The starting design is a small helical binder modelled against the bacterial addiction module antitoxin RelB.

Target sequence: MAVTFTVRYHSKVVADDIPALSPTWKERVRGAVESKLTLTPENYGKPLRQSLHGYRKLRVGDYRVVFRIERETVYVLAILHRSVVYKKAEERVKGKTF

Starting binder sequence: SIEEENDRLMKRFVSVFLEALEEGRLSERARERLYDFVDEIFEAPPEDEEERERMIREEMAYMNDFLDFIESGEADFAFQDQ

Folding the sequences together gives this model.
């Protein structure tokens, strides 16, 4: 592997999303981020449209990891249940930065 | 444009869907299908212009059917298809 990607988290991911996860879900999400997004993030996730254009989503059970790739950094915008992730991600894109 | 119309419809659809969820107006089966549909409509469409337009129009038709269902006052029955 020639390149390892740095992962950066939106402030609300750190303050809200991760703390709200059960220990089991924290481990599953962390495992998915480490195994998929730090090495070949461009091979994972489905591209999103419209207000979330430029972002991708990774499915982890009932949760979605919304992220974008810029150079050698993965920016995680949201780690939320599929019921609320898109609405909250759209709000975060309009709001404050990482 | 069709994309602008789709964007406005998606926002209204999601708002009404979330409200219906909170009010308990959707069966479990309807919720699961609508969750899957929401995942789909936020995914980037095909690059082929004809296929993209057809898919977007089909998605808009489904959203309009849901909105008509909710606005009709027949709220207690499960949204049946696709």
């Amino acid at each position: 592997m020639a390149v390892t990607f740095t992962v950066r988290y939106h402030s609300k991911v750190v303050a809200d999303d991760i703390p709200a996860l059960s220990p089991t879900w924290k481990e599953r999400v962390r495992g998915a981020v480490e195994s998929k997004l730090t090495l070949t993030p461009e091979n994972y996730g489905k591209p999103l449209r419209q207000s979330l254009h430029g972002y991708r989503k990774l499915r982890v059970g009932d949760y979605r990891v919304v992220f974008r790739i810029e150079r050698e950094t993965v920016y995680v915008l949201a780690i939320l249940h599929r019921s609320v992730v898109y609405k909250k991600a759209e709000e975060r894109v309009k709001g404050k930065t990482f | 444009s069709i994309e602008e119309e789709n964007d406005r419809l998606m926002k209204r659809f999601v708002s009404v869907f979330l409200e219906a969820l909170e009010e308990g107006r959707l069966s479990e089966r309807a919720r699961e299908r609508l969750y899957d549909f929401v995942d789909e409509i936020f995914e980037a469409p095909p690059e082929d212009e004809e296929e993209r337009e057809r898919m977007i129009r089909e998605e808009m038709a489904y959203m309009n059917d849901f909105l008509d269902f909710i606005e009709s006052g027949e709220a207690d029955f499960a949204f049946q298809d696709q």

The binder's second helix and the following loop lie against a positively charged stretch of RelB. Binder Asp39 and Glu43 pair with target Lys57 and Arg59, while binder Phe42 rests on target Tyr86 and Glu90. The first helix reaches target Gln50, and the third reaches target Arg49.

All structures and binding outcomes here come from computational prediction, not measurement. Each step mutates the template, meaning the best design so far, and is compared with it.

## Step 1: positions 32 and 44

What happens with E32L/A44G? Binder Glu32 forms a salt bridge with target Arg82, and binder Ala44 sits against target Pro47, sharing a backbone hydrogen bond. The variant is predicted to bind worse and is dropped. It has no reliable pose. Losing a charge pair or loosening the loop with glycine could each be responsible.

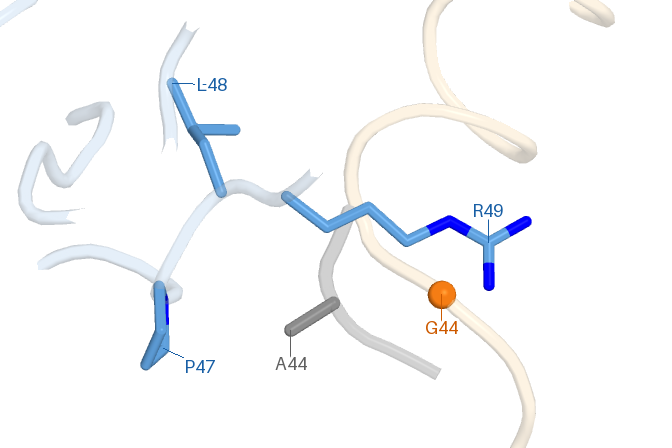
A44G near target Pro47, Leu48 and Arg49, with the old side chain gray, the new one orange and target residues blue. Each close-up shows one of several predicted models, with close polar atoms joined by dashes; the description keeps to bonds found in a majority of the models.

## Step 2: position 28

Does E28K matter, when binder Glu28 has no steady contact with RelB? It is computed to be favorable and enters the template. Lys28 makes no steady contact either. Elsewhere, binder Leu18 now meets target Lys87 and binder Glu43 loses a backbone hydrogen bond to Arg49, but these shifts do not clearly explain the gain.

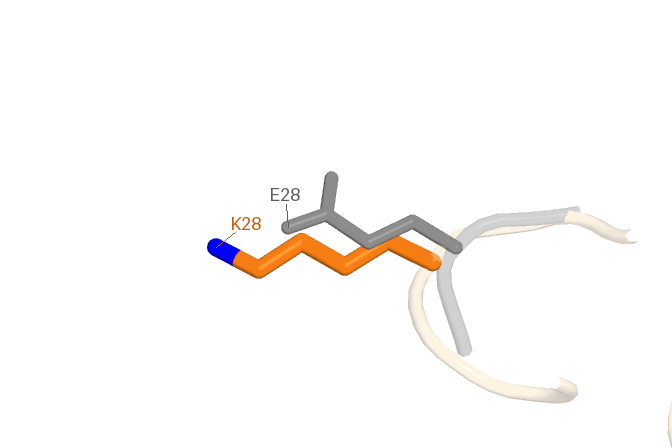
E28K, with no target residue near enough to draw.

## Step 3: position 32

How does E32K fare at the binder's salt bridge with target Arg82? Predicted binding is worse, so Glu32 stays. Lys32 finds no partner, and binder Asp39 pairs with Arg82 while losing its packing against Tyr86. As with the earlier leucine, removing an acid beside this arginine probably costs attraction.

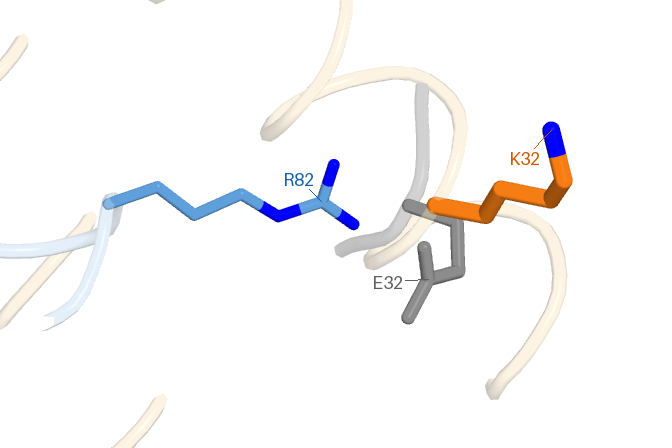
E32K beside target Arg82.

## Step 4: position 43

What does E43V do? Binder Glu43 lies against target Lys46 and Lys57, forming a salt bridge with the latter. The mutation is computed to be unfavorable and is discarded. No dependable pose emerges, plausibly because valine offers the lysines no opposite charge.

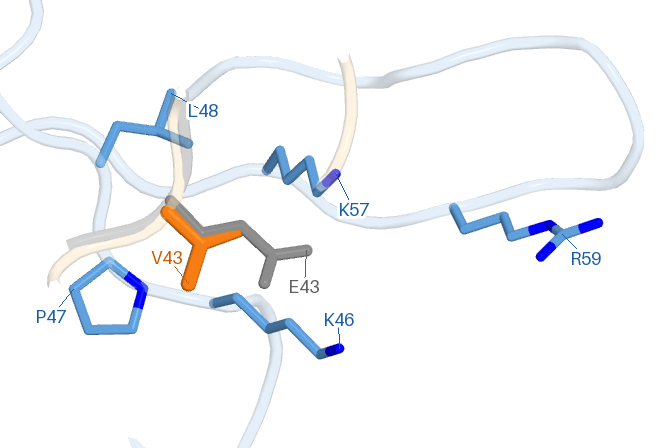
E43V among target Lys46, Lys57 and Arg59.

## Step 5: positions 15 and 42

What comes of S15D/F42Y? Binder Ser15 has no steady partner, while Phe42 rests on target Tyr86 and shares a backbone hydrogen bond with Arg49. This pair is predicted to bind better and becomes the template. Asp15 forms a salt bridge with target Lys87. Tyr42 keeps the old contacts, touches target Leu52 and Glu90, and hydrogen-bonds to Glu90, which its hydroxyl is well suited to do. Either mutation could supply the gain.

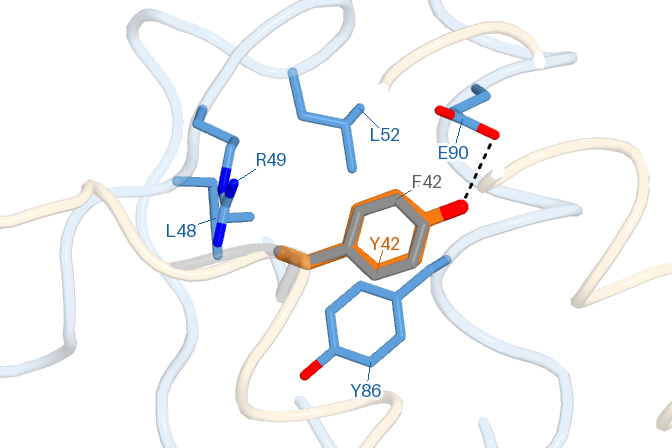
F42Y with target Arg49, Leu52, Tyr86 and Glu90.

## Step 6: positions 35 and 38

What is the effect of Y35R/V38K? Binder Tyr35 lies along target His81, Arg82 and Ser83, and binder Val38 touches Tyr86. The variant is predicted to bind far worse, leaving the template unchanged. It cannot be placed with confidence. Trading packing side chains for positive charges near Arg82 likely brings repulsion, though the mutations cannot be judged separately.

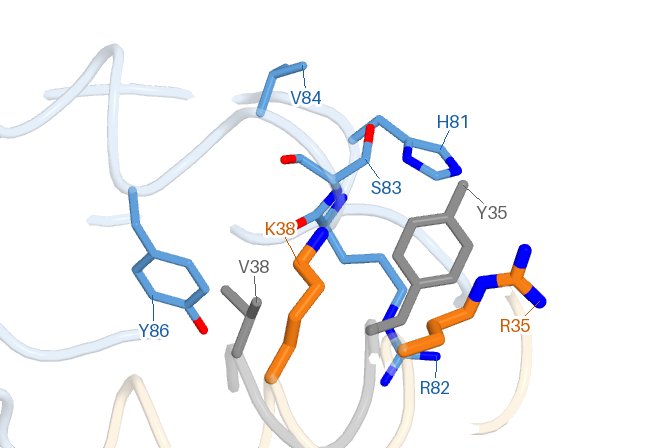
Y35R/V38K laid onto the earlier design's pose, near target His81, Arg82, Ser83 and Tyr86.

## Step 7: position 6

Does N6Q make a difference, given that binder Asn6 hydrogen-bonds to target Gln50? Predicted binding is about the same, and Asn6 remains. The longer Gln6 bonds to both Gln50 and Arg49, so an extra hydrogen bond need not bring a gain.

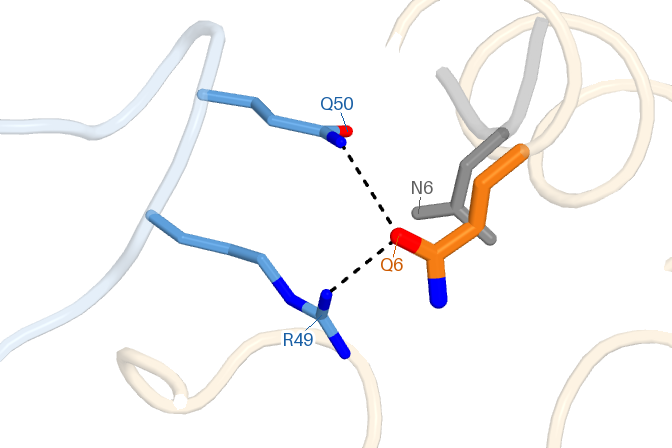
N6Q beside target Arg49 and Gln50.

## Step 8: positions 41 and 42

How does I41Y/Y42L turn out? Binder Ile41 makes a backbone hydrogen bond to target Arg49, and Tyr42 contacts Arg49, Leu52, Tyr86 and Glu90. The combination is computed to be unfavorable and is set aside. Tyr41 adds packing on Arg49 and a hydrogen bond to Gln50, but Leu42 loses Leu52 and Glu90. Binder Val38 and Asp39 also give up contacts with Tyr86. The missing ring at 42 may outweigh the additions.

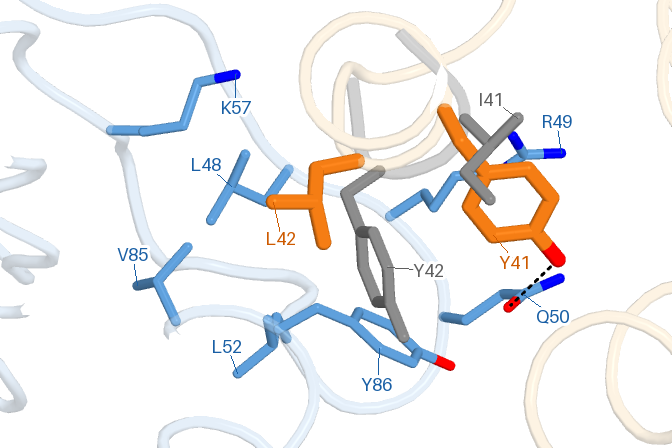
I41Y/Y42L with target Arg49, Gln50, Leu52 and Tyr86.

## Step 9: positions 11 and 17

What follows from K11R/F17L? Binder Lys11 forms a salt bridge with target Glu90, and Phe17 has no steady target contact. The computed effect is roughly neutral, so neither is kept. Arg11 loses the bridge and sits near the like-charged target Lys94, while Leu17 still has no steady partner. That bridge may contribute little, or other shifts may offset its loss.

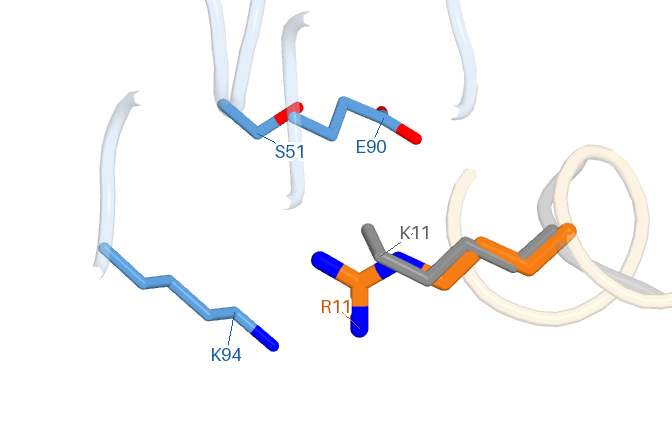
K11R near target Ser51, Glu90 and Lys94.

## Step 10: position 35

What about Y35L alone, where the binder's ring lies on target His81, Arg82 and Ser83? The mutant is predicted to bind better and is carried forward. Leu35 keeps only Arg82 and Ser83, and binder Tyr42 loses its hydrogen bond to Glu90. The contacts do not explain the gain; perhaps a compact, uncharged side chain fits this loop more easily.

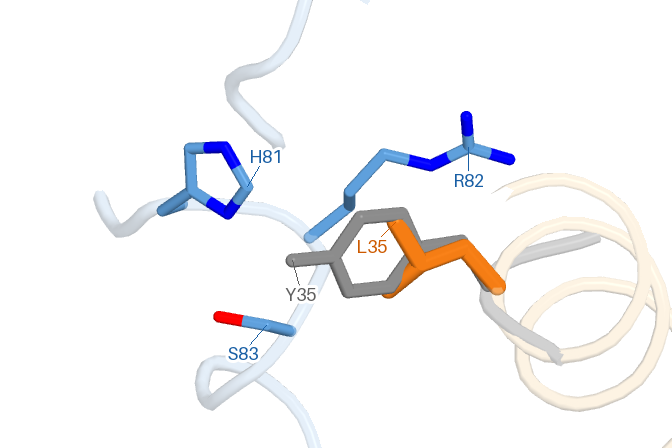
Y35L against target His81, Arg82 and Ser83.

## Step 11: position 42

What does Y42Q change? Binder Tyr42 currently spans target Leu52, Tyr86 and Glu90, with its backbone bonded to Arg49. The result is computed to be strongly unfavorable, and Tyr42 stays. Gln42 retains the backbone bond and Tyr86 but loses Leu52 and Glu90. This single mutation suggests that the site needs the broad surface of a ring.

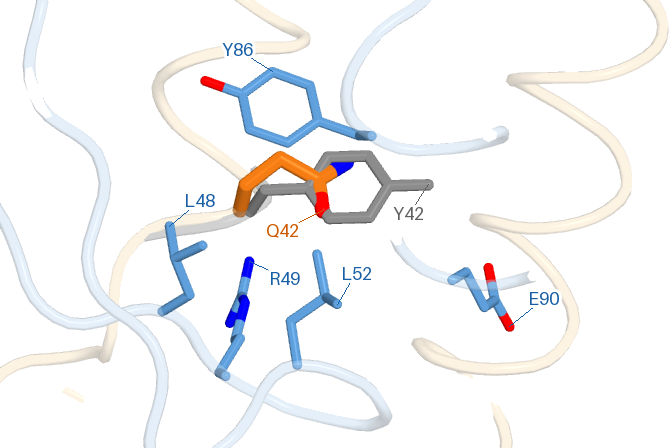
Y42Q with target Arg49, Leu52, Tyr86 and Glu90.

## Step 12: positions 42 and 43

Where does Y42D/E43R lead? Binder Tyr42 sits among target Leu52, Tyr86 and Glu90, while Glu43 touches Lys46, Arg49 and Lys57. Far worse binding is predicted, and the pair is rejected. There is no trustworthy pose to inspect. Presumably Asp42 leaves a gap and faces the acidic Glu90, while Arg43 confronts the lysines.

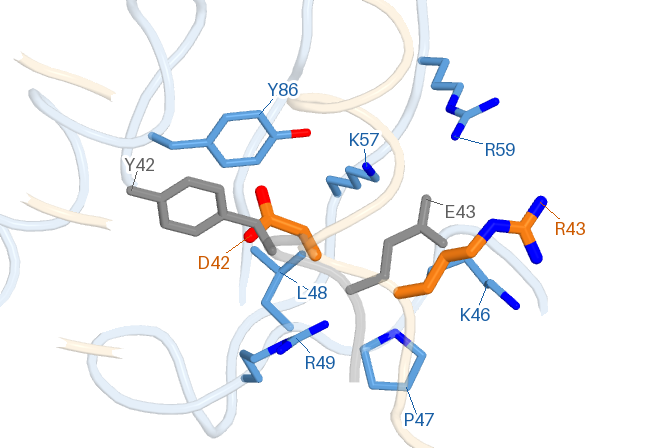
Y42D/E43R laid onto the earlier design's pose, near target Lys46, Arg49, Lys57 and Tyr86.

## Step 13: positions 10 and 38

How does the binder respond to M10K/V38L? Its Met10 only grazes target Arg49 and Gln50, and its Val38 touches Tyr86. The pair is computed to be favorable and joins the template. Lys10 hydrogen-bonds to Gln50, and the larger Leu38 covers Ser83 as well as Tyr86. Binder Glu40 gains a backbone bond to Arg49, and Tyr42 regains its bond to Glu90. Fuller packing, the new polar contacts or both may account for this.

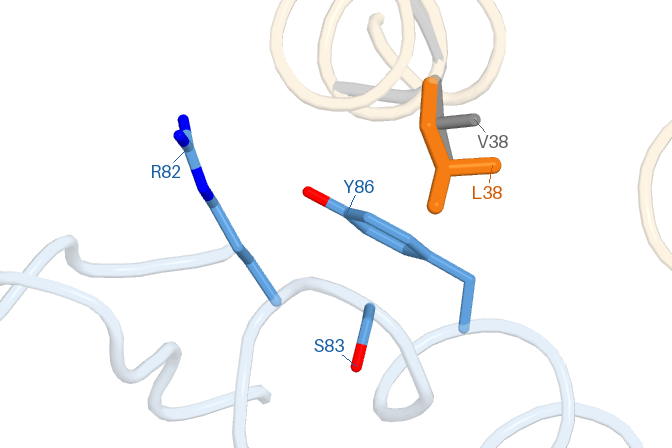
V38L beside target Arg82, Ser83 and Tyr86.

## Step 14: positions 41 and 42

What results from I41S/Y42G? Both original binder residues make backbone hydrogen bonds to target Arg49, and Tyr42 also engages Leu52, Tyr86 and Glu90. This variant is predicted to bind much worse and goes no further. The backbone bonds survive, but the ring's contacts vanish, and binder Asp39 lets go of Tyr86. Backbone bonding alone seems insufficient, and these small residues may also destabilize the helix.

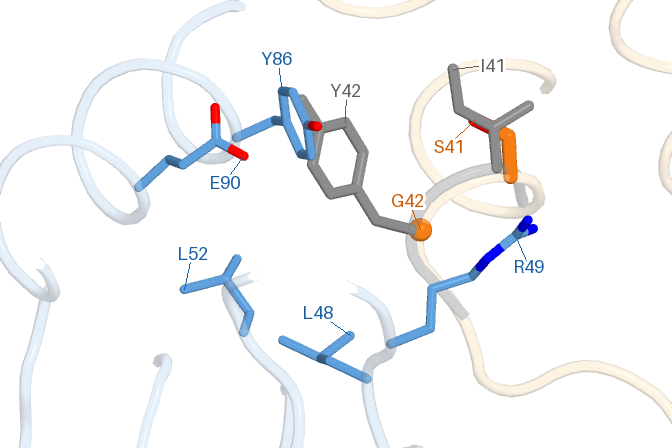
I41S/Y42G with target Arg49, Leu52, Tyr86 and Glu90.

## Step 15: position 56

What does I56Y do in the binder's third helix, where Ile56 just brushes target Arg49? Better binding is predicted, making this the new template. Tyr56 only skims Arg49 and Gln50, binder Pro45 loses contact with Arg49, and binder Asp7 nears the like-charged Glu90. Nothing in these contacts accounts for the improvement.

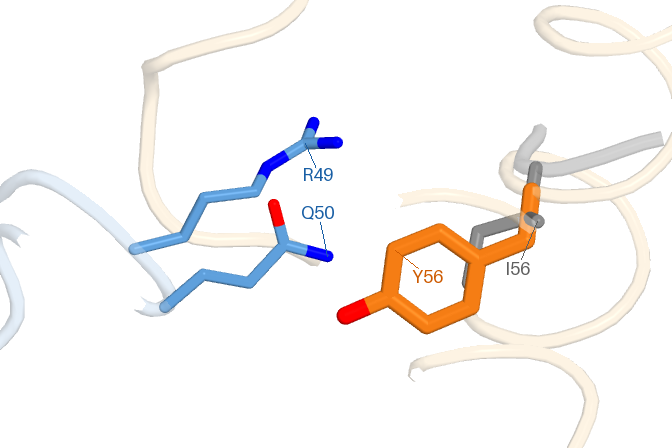
I56Y near target Arg49 and Gln50.

## Step 16: position 43

How does E43D compare, when binder Glu43 touches target Lys46, pairs with Lys57 and makes a backbone bond to Arg49? Predicted binding is essentially unchanged, so Glu43 is retained. Asp43 keeps the backbone bond and forms salt bridges with both lysines. Taken with the valine and arginine variants, this suggests that negative charge matters more than length.

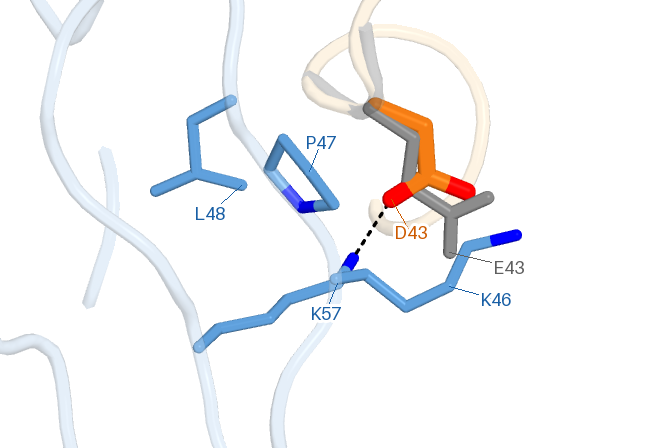
E43D between target Lys46 and Lys57.

## The final design

Which design is best overall? It is the template from step 15, carrying M10K/S15D/E28K/Y35L/V38L/F42Y/I56Y. It has a confidently modelled interface and is predicted to bind far better than the start.

Final binder sequence: SIEEENDRLKKRFVDVFLEALEEGRLSKRARERLLDFLDEIYEAPPEDEEERERMYREEMAYMNDFLDFIESGEADFAFQDQ

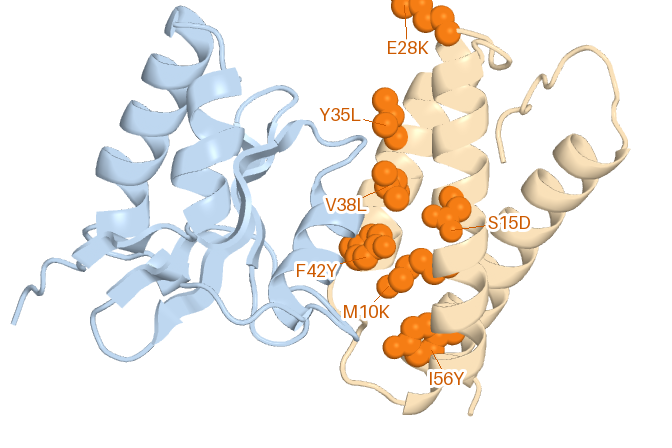
The whole final complex, with the target pale blue, the binder pale orange and side chains that differ from the start as orange spheres.

## What RelB wants from a binder

What do the predictions favor? The clearest preference is for an aromatic ring at binder position 42, here tyrosine, spanning target Leu52, Tyr86 and Glu90. Next to it, the binder backbone from 40 to 44 bonds to target Arg49 and Pro47. Leucine suits binder position 35 against target Arg82 and Ser83, and appears to suit 38 against Ser83 and Tyr86.

Around this core, the predictions favor acids facing RelB's positive charges. Binder position 43 accepts glutamate or aspartate against target Lys57. Binder Asp39 pairs with Lys57, Arg64 and Arg82, Asp36 with Arg82, and Glu59 with Arg49, although none of these acids is varied. Glu32 is worth keeping, even though its bridge is absent from the final model. Binder Asp15 and Lys10 reach target Lys87 and Gln50, but each arrives with another mutation, and the gains from Lys28 and Tyr56 remain unexplained.

The predictions argue against a nonaromatic residue at binder position 42, loss of the acid at 32 or 43, and positive charges placed together at 35 and 38.